The binder, a nanobody, covers a patch of archaeal uridylate kinase made of strands, a short stretch of helix and nearby loops. The binding outcomes here, like the structures, are computed estimates and have not been measured.

Target sequence: MITVLSVGGSLINKENGIDTEFLKGIAKILKADDRQFGIVTGGGWTARQTANSVRAKGGSEFEADEEAIKETWKNAKLLVDALRAAKINVYPKVAKDFTEAGNAAKPGKYKIVVMGGTIPGITTDTDSVLLAEKLGAKRLINISNVDAIYDSNPKTNPNARKFDRMTYDELIALANSSDKRTAGTNFVFDMLACKLAARSKIELFFIGGQEANVLNEIKNAIEGTRIKGTVVGEANYNQTPEASS

Starting binder: QVQLQESGGGLVQAGGSLRLSCTVSGRTSDIYRLGWFRQAAGKGREFVAAMNVNVPVTYHTDSVKGRFTISKDSAKNTMYLQMNSLKPEDTAVYYCAHATGGFGLSRAETWSNWGQGTQVTVSS

Here is the predicted structure of the unmutated complex.
């Protein structure tokens, strides 16, 4: 049984340096668990700075994404190194594509495979869902700067409603009402990621990386027990297969 | 605390129509989903339909899909169940309910408060 983690780059590479305590903490949790894992790291602050520099020089959004993806690979490498230092059987490179990741995750090979971003135009959220599909994972744990999914931006709306549990259809409807690709939105998943998770029935766990107990929240999500953030899954009612749209 | 009151039930011939209403009062800001269940004599409560109050998503169980439509009028704090092409097997007490979250729309424990029910009887 394989579980996928989507780790926000800002959890690893902060403005004031590398968060080695987070890296050690997550390595300890993963080492103690018997499951296989796939992990995708985001770019975070450094990727945003790099993308903005490309745009300031007149580069296209594609070119900005190309450079931002390289920052995701740096964060992925930091995680691989931390996992190796903990003596975990991790694939020793950042996997560059889903074929390489799938080969590394075959039975009897590696316990953990780590990726960064893959293709300009898609998010590392989408990369993490694609990795989950490739590896046959049924659970994806998203750890980011936001603590849950809300009906509106909680930073600008004090009445924003936190969702404890959502169906895939509710998640997709919320994603339709938001432009996740523009700055200023507080929505954690883009539309493509939402639809891919729905088609493969991948249970999503959303955890805030700034929570004091983030490492315990990650452990709970891996085990499928209660978390403070949002869980997305099937509605579990008597509906025909074609009713999930 | 949320309170729910159903109305609009009654006796109708097969093939007929009814519209049920559920008036919602009290602390409505906590409502996440509104829904309808029904209970035939000697049976457990069965999920019929639900809607999310924050996003435009509705659910209908297969046995009523295409015949029943859930909707709401936010200005009146009222949810509706339009029931068309009624069949004798639709005979039941219909309950409205609300939920503040959760999975498993067909599970009664997902729902926080319930109305008192309204009887729908469909004669053959």
């Amino acid at each position: 049984m394989i579980t996928v983690l989507s780790v926000g780059g800002s959890l690893i590479n902060k403005e004031n340096g590398i968060d080695t305590e987070f890296l050690k903490g997550i390595a300890k949790i993963l080492k103690a668990d018997d499951r296989q894992f796939g992990i995708v790291t985001g770019g975070g602050w450094t990727a945003r700075q790099t993308a903005n520099s490309v745009r300031a020089k007149g580069g296209s959004e594609f070119e900005a994404d190309e450079e931002a993806i390289k920052e995701t690979w740096k964060n992925a490498k930091l995680l691989v190194d931390a996992l190796r230092a903990a003596k975990i059987n991790v694939y020793p490179k950042v996997a560059k594509d889903f074929t390489e990741a799938g080969n590394a995750a075959k039975p009897g090979k590696y316990k953990i495979v780590v990726m960064g971003g893959t293709i300009p135009g898609i998010t590392t959220d989408t990369d993490s869902v694609l990795l989950a599909e490739k590896l046959g994972a049924k659970r994806l744990i998203n750890i980011s700067n936001v603590d849950a999914i809300y009906d509106s931006n909680p930073k600008t709306n004090p009445n924003a409603r936190k969702f404890d549990r959502m169906t895939y259809d509710e998640l997709i409807a919320l994603a339709n009402s938001s432009d996740k690709r523009t700055a200023g939105t507080n929505f954690v998943f883009d539309m493509l990621a939402c639809k891919l998770a729905a088609r493969s029935k991948i249970e999503l766990f959303f955890i805030g990386g700034q929570e004091a107990n983030v490492l315990n929240e990650i452990k709970n999500a891996i085990e499928g027990t209660r978390i403070k953030g949002t869980v997305v899954g099937e509605a579990n009612y008597n509906q025909t297969p074609e009713a999930s749209s | 605390q949320v309170q729910l009151q159903e109305s609009g039930g009654g006796l109708v011939q097969a093939g007929g129509s009814l519209r049920l209403s559920c008036t919602v009062s009290g602390r409505t800001s906590d409502i996440y989903r509104l829904g309808w269940f029904r209970q035939a004599a000697g049976k457990g409560r069965e999920f019929v339909a639900a809607m999310n109050v924050n996003v435009p998503v509705t659910y209908h169980t297969d046995s009523v899909k295409g015949r029943f439509t859930i909707s709401k009028d936010s200005a009146k704090n009222t949810m509706y169940l339009q029931m068309n092409s009624l069949k004798p097997e639709d005979t039941a007490v219909y309950y409205c309910a609300h939920a503040t979250g959760g999975f498993g729309l067909s599970r009664a424990e997902t729902w926080s408060n319930w109305g008192q029910g309204t009887q729908v009887t469909v004669s053959s």

Numbering runs sequentially along each chain, not by an antibody scheme, and residues numbered above 150 are always the target's. At the outset, the binder's CDR1 loop lies by target R161 and F163, CDR2 meets the helix around E170, and CDR3 covers the strands and the loop bearing Y237. Each variant is built on the running best, initially the starting binder.

## Variant 1: N52S and R107T

Q: N52 in CDR2 hydrogen-bonds to target E170, while R107 in CDR3 has no steady contact. How does the N52S, R107T variant stack up against the running best on predicted binding?

A: Behind it. S52 keeps the E170 bond and T107 gains a backbone hydrogen bond to R165, but the pose shifts and binder Y32 loses its bonds to R165 and E170. Neither substitution can be blamed alone.

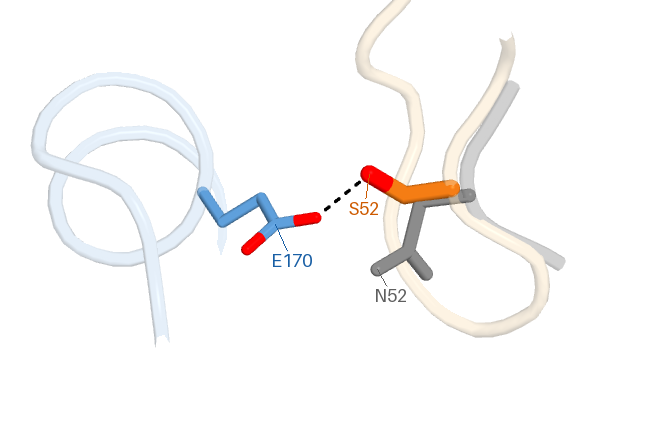
N52S beside target E170, with the old side chain gray, the new one orange and target residues blue. Only one of the repeated predictions is pictured each time, with dashes for its possible hydrogen bonds; some don't hold up in repeat predictions, and the text doesn't count them.

## Variant 2: L105Y

Q: L105 in CDR3 packs against target A235 and Y237 and shares a backbone hydrogen bond with A235. Does L105Y help or harm predicted binding?

A: It harms it greatly. No reliable pose emerges, perhaps because a rigid aromatic ring cannot settle where leucine fits.

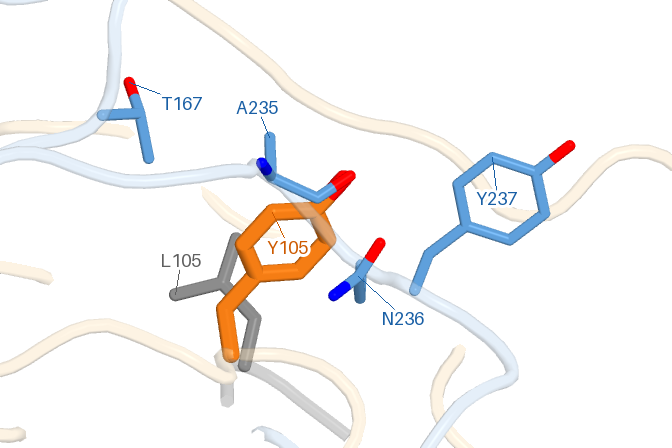
L105Y with target A235, N236 and Y237.

## Variant 3: F103D

Q: F103 in CDR3 rests on target R165, M166, V231, V232 and G233. Is predicted binding preserved, improved or reduced following F103D?

A: Reduced. The packing disappears, the pose shifts, and D103 ends up near target D164. Losing nonpolar contact and bringing like charges together probably both cost something.

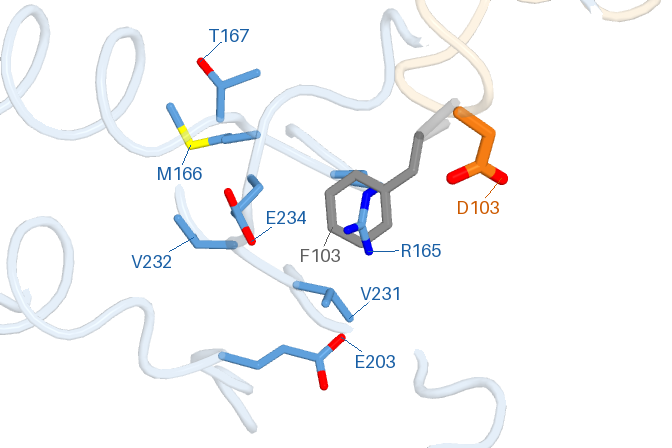
F103D with target R165, M166, V231 and V232.

## Variant 4: P56Y

Q: P56 in CDR2 only grazes target A173. Might P56Y make this a weaker binder in the prediction?

A: Yes, far weaker, with no dependable pose. So light a contact explains little; proline's constrained backbone may shape the loop, or tyrosine may be too bulky.

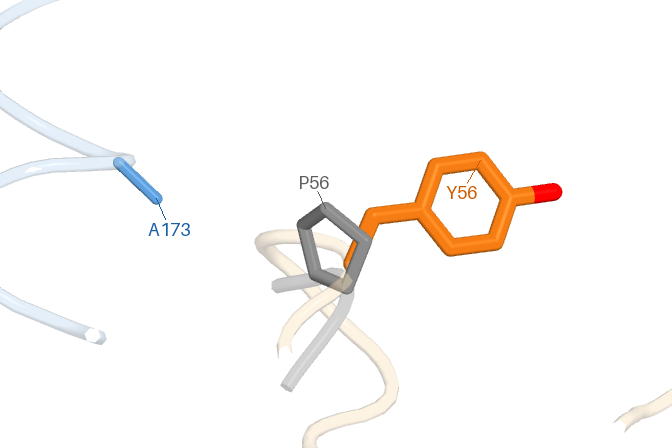
P56Y beside target A173.

## Variant 5: Y59D

Q: Y59 in CDR2 hydrogen-bonds to target T167 and E170 and packs against T167, A235 and Y237. Does Y59D compromise predicted binding?

A: Yes, it does. In a shifted pose, D59 touches and hydrogen-bonds to Y237 alone. Aspartate seems too short to bridge helix and loop, and its charge is a poor match for E170.

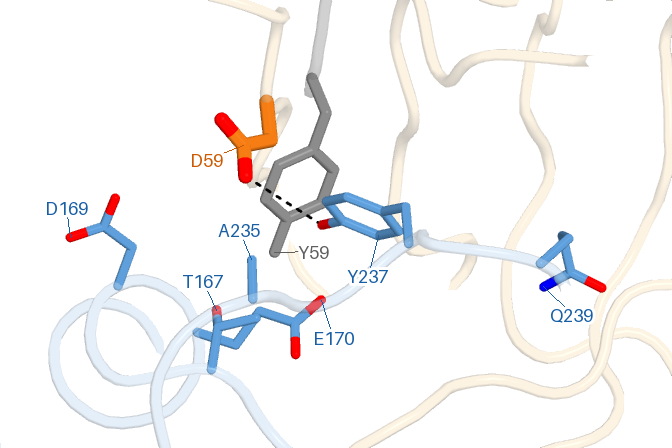
Y59D with target T167, E170, A235 and Y237.

## Variant 6: V57N

Q: V57 in CDR2 lies against target D169 and E170. Would V57N be expected to hurt the binder's grip?

A: Yes, severely, leaving no trustworthy pose. Although its neighbours are acidic, valine probably offers them a compact packing surface that a polar amide cannot reproduce.

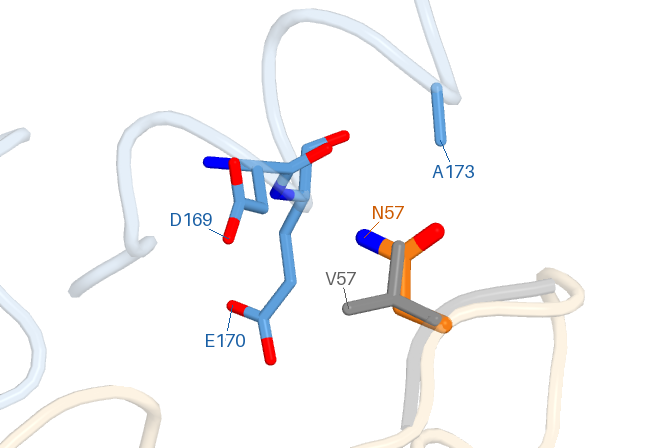
V57N laid onto the earlier pose, with target D169, E170 and A173.

## Variant 7: F103L

Q: Return to F103, on the target strands around M166 and V232. How does F103L stack up on predicted binding?

A: Roughly level, and the running best stays. L103 packs against R165, M166, T167 and G233, giving up V231 and V232 but adding a backbone hydrogen bond with N236. Set beside F103D, this suggests the site wants a hydrophobic group, not necessarily a ring.

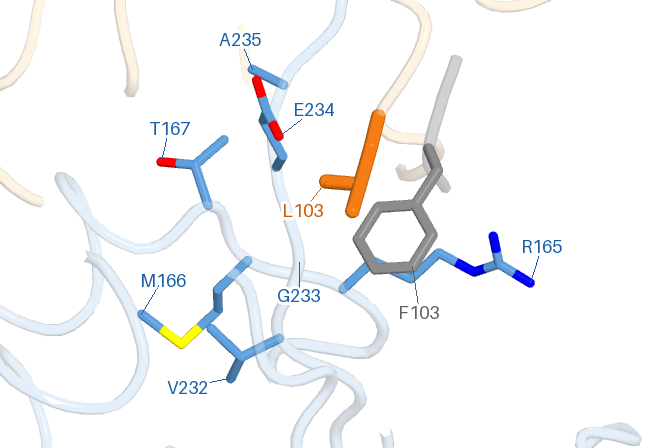
F103L with target R165, M166, T167 and G233.

## Variant 8: N52D

Q: N52 touches target E170 and hydrogen-bonds to it. Does N52D help or harm modelled binding?

A: It harms it badly, and no convincing pose is found. The shape hardly changes, but a hydrogen-bond donor becomes a negative charge, which E170 likely repels.

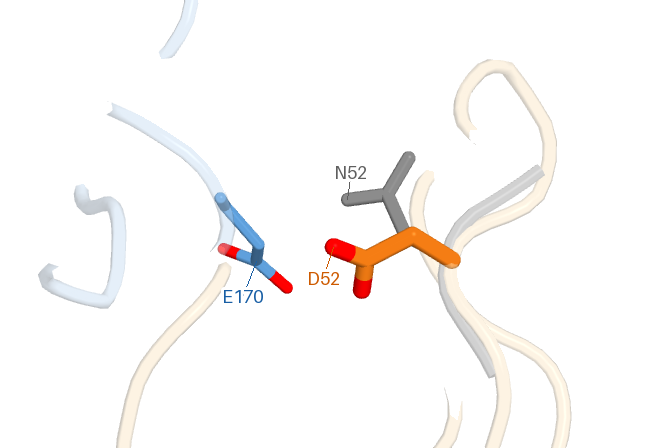
N52D laid onto the earlier pose, beside target E170.

## Variant 9: S29W

Q: S29 in CDR1 just brushes target R161. Is predicted binding preserved, improved or reduced with S29W?

A: Reduced. Tryptophan also makes only glancing contact with R161, so its bulk buys no packing. The contacts do not explain the decline.

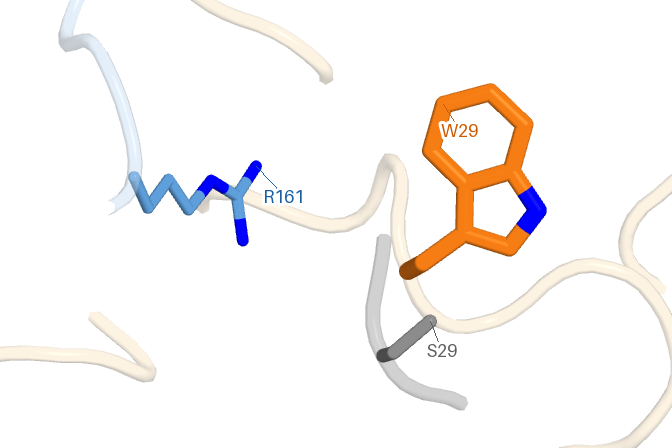
S29W beside target R161.

## Variant 10: V55R

Q: V55 in CDR2 sits against target E170, A173 and L174. Might V55R weaken predicted binding?

A: Yes, greatly, and no pose can be trusted. Arginine could in principle pair with E170, but this partly nonpolar helix face probably suits only a compact side chain.

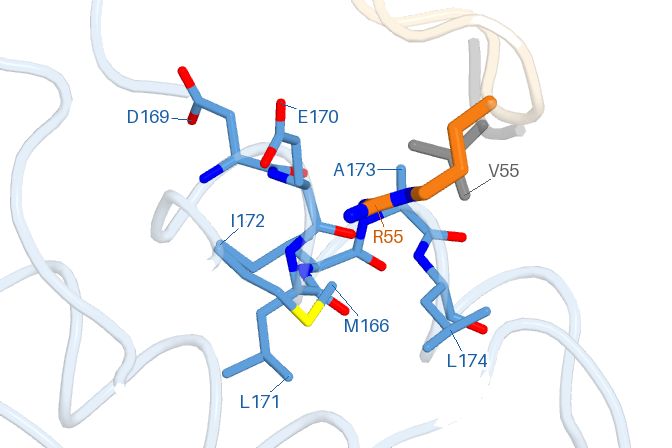
V55R laid onto the earlier pose, with target E170, A173 and L174.

## Variant 11: N52S and G104N

Q: N52 bonds to target E170, and G104 in CDR3 lightly touches A235 and N236. Does combining N52S with G104N compromise predicted binding?

A: No, it is an improvement, and both enter the running best. S52 retains the E170 bond, N104 packs against N236, and binder D30 gains a salt bridge to R161, though Y59 loses its E170 bond. The added packing may help, but neither substitution is tested alone.

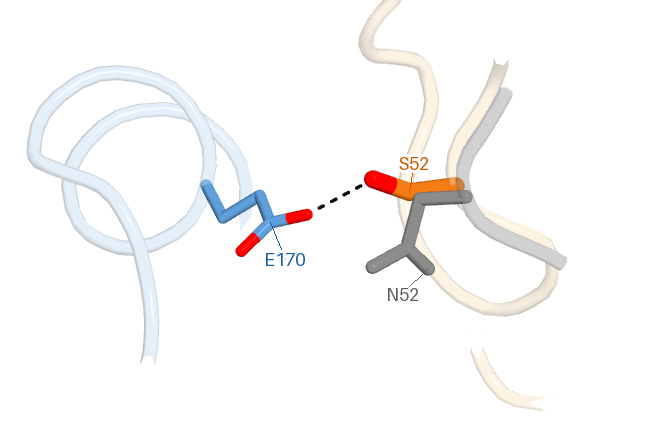
N52S, one of the two substitutions, beside target E170.

## Variant 12: Y32H

Q: In the running best, Y32 in CDR1 packs only against target F163. Would Y32H be expected to hurt the binder's grip?

A: No, it is predicted to improve it, and H32 is carried forward. Histidine packs against both R161 and F163 and hydrogen-bonds to the K162 backbone, though binder D30 loses its salt bridge. The smaller polar ring may fit this edge more closely.

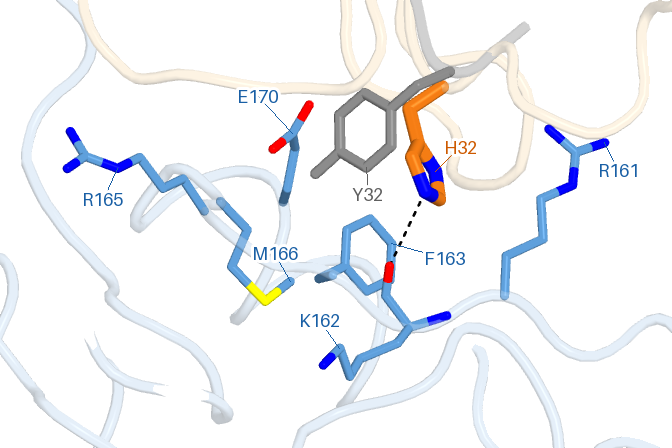
Y32H with target R161, K162, F163 and E170.

## Variant 13: R33Y

Q: R33 in CDR1 forms a salt bridge with target E170. How does R33Y stack up against the running best on predicted binding?

A: Ahead of it, so Y33 is kept. Tyrosine both hydrogen-bonds to E170 and packs against it. Binder H32 now does the same, and N54 gains a bond to R161. Enclosing the glutamate with neutral donors appears to be worth more here than the charge pair.

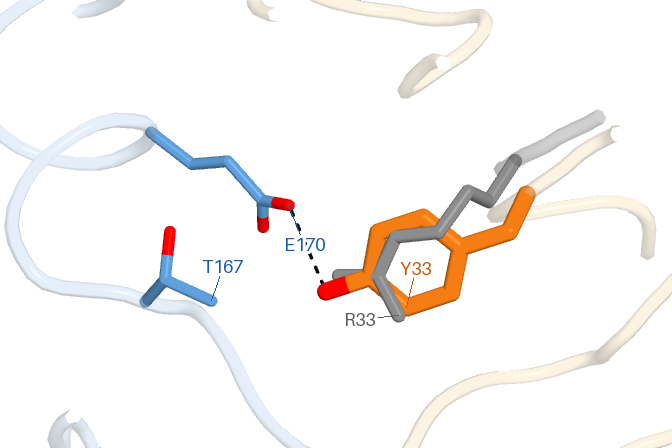
R33Y with target T167 and E170.

## Variant 14: L105K

Q: L105 now packs against target Y237 and shares a backbone hydrogen bond with N236. Does L105K help or harm predicted binding?

A: It harms it severely, with no reliable pose. Since tyrosine also fares badly here, the site probably needs leucine's particular size and nonpolar character.

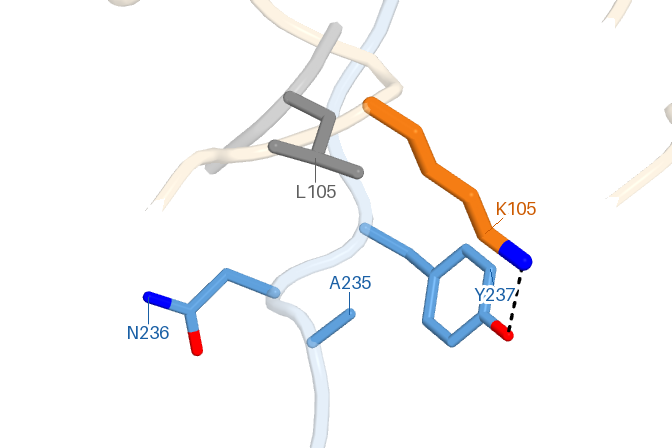
L105K with target A235, N236 and Y237.

## Variant 15: E109S

Q: E109 in CDR3 makes no lasting contact with the target. Is predicted binding preserved, improved or reduced following E109S?

A: Preserved, and the running best is unchanged. Serine makes no steady contact either, which likely explains the tolerance, although binder T100 loses a backbone hydrogen bond to R161.

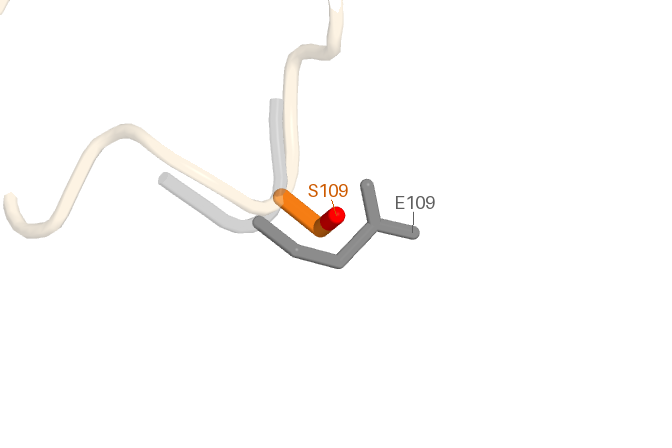
E109S, with no target residue close enough to be drawn.

## Variant 16: N104D

Q: N104 by now only skims target N236. Might N104D make this a weaker binder in the model?

A: Yes, much weaker. The binder adopts a different pose, in which D104 has no steady contact. The new charge may be unwelcome near this acidic surface, but the contacts do not establish why.

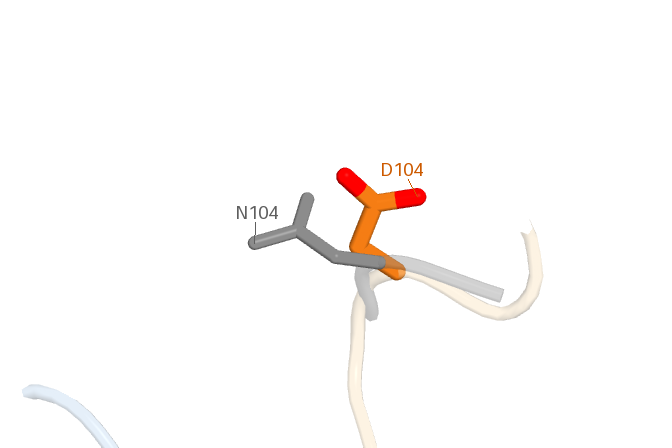
N104D with the old binder laid onto the new pose and no target residue close enough to be drawn.

## Variant 17: V55I and G101T

Q: V55 packs against target E170 and L174, while G101 in CDR3 has no steady contact. Do V55I and G101T together compromise predicted binding?

A: Yes, heavily, and no dependable pose remains. Isoleucine may crowd the helix, or threonine may restrict a bend that glycine allows; the two effects cannot be separated.

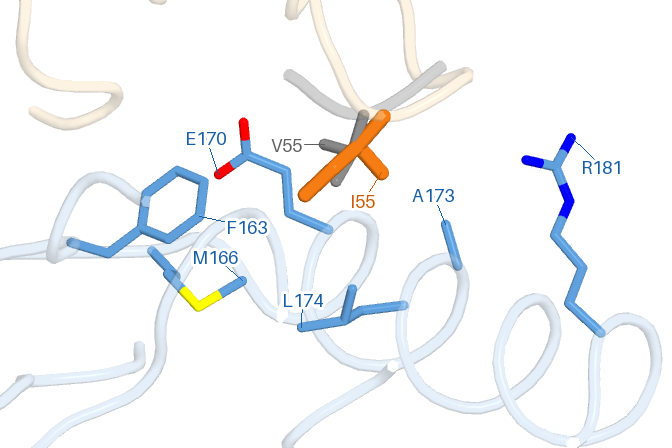
V55I with target F163, E170, A173 and L174.

## What this target wants

The overall best is variant 13, carrying Y32H, R33Y, N52S and G104N. Its modelled interface is confident, and its predicted binding is far better than the starting binder's.

Final binder: QVQLQESGGGLVQAGGSLRLSCTVSGRTSDIHYLGWFRQAAGKGREFVAAMSVNVPVTYHTDSVKGRFTISKDSAKNTMYLQMNSLKPEDTAVYYCAHATGGFNLSRAETWSNWGQGTQVTVSS

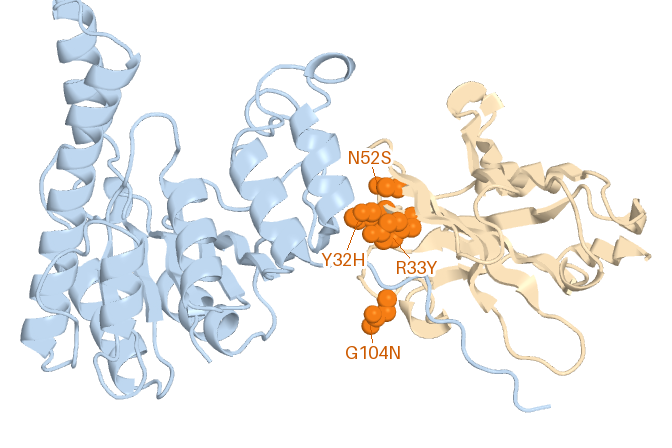
The final complex, with the target pale blue, the binder pale orange and the side chains that differ from the start as orange spheres.

The predictions favor surrounding target E170 with neutral side chains that pack and donate hydrogen bonds: binder H32, Y33 and Y59, with S52 alongside. H32 also covers target R161 and F163. Against the helix, they favor the compact V55, P56 and V57.

In CDR3, they favor phenylalanine or leucine at 103 on the target strands, and leucine at 105 against Y237, while the loop's backbone hydrogen-bonds with N236. Neutral asparagine suits position 104, and 109 tolerates serine.

They disfavor aspartate at binder positions 52, 59, 103 and 104, a polar amide at 57, and bulkier or charged replacements at 55 and 105. Even lightly touching positions, such as 29 and 56, are poor places to add a large ring.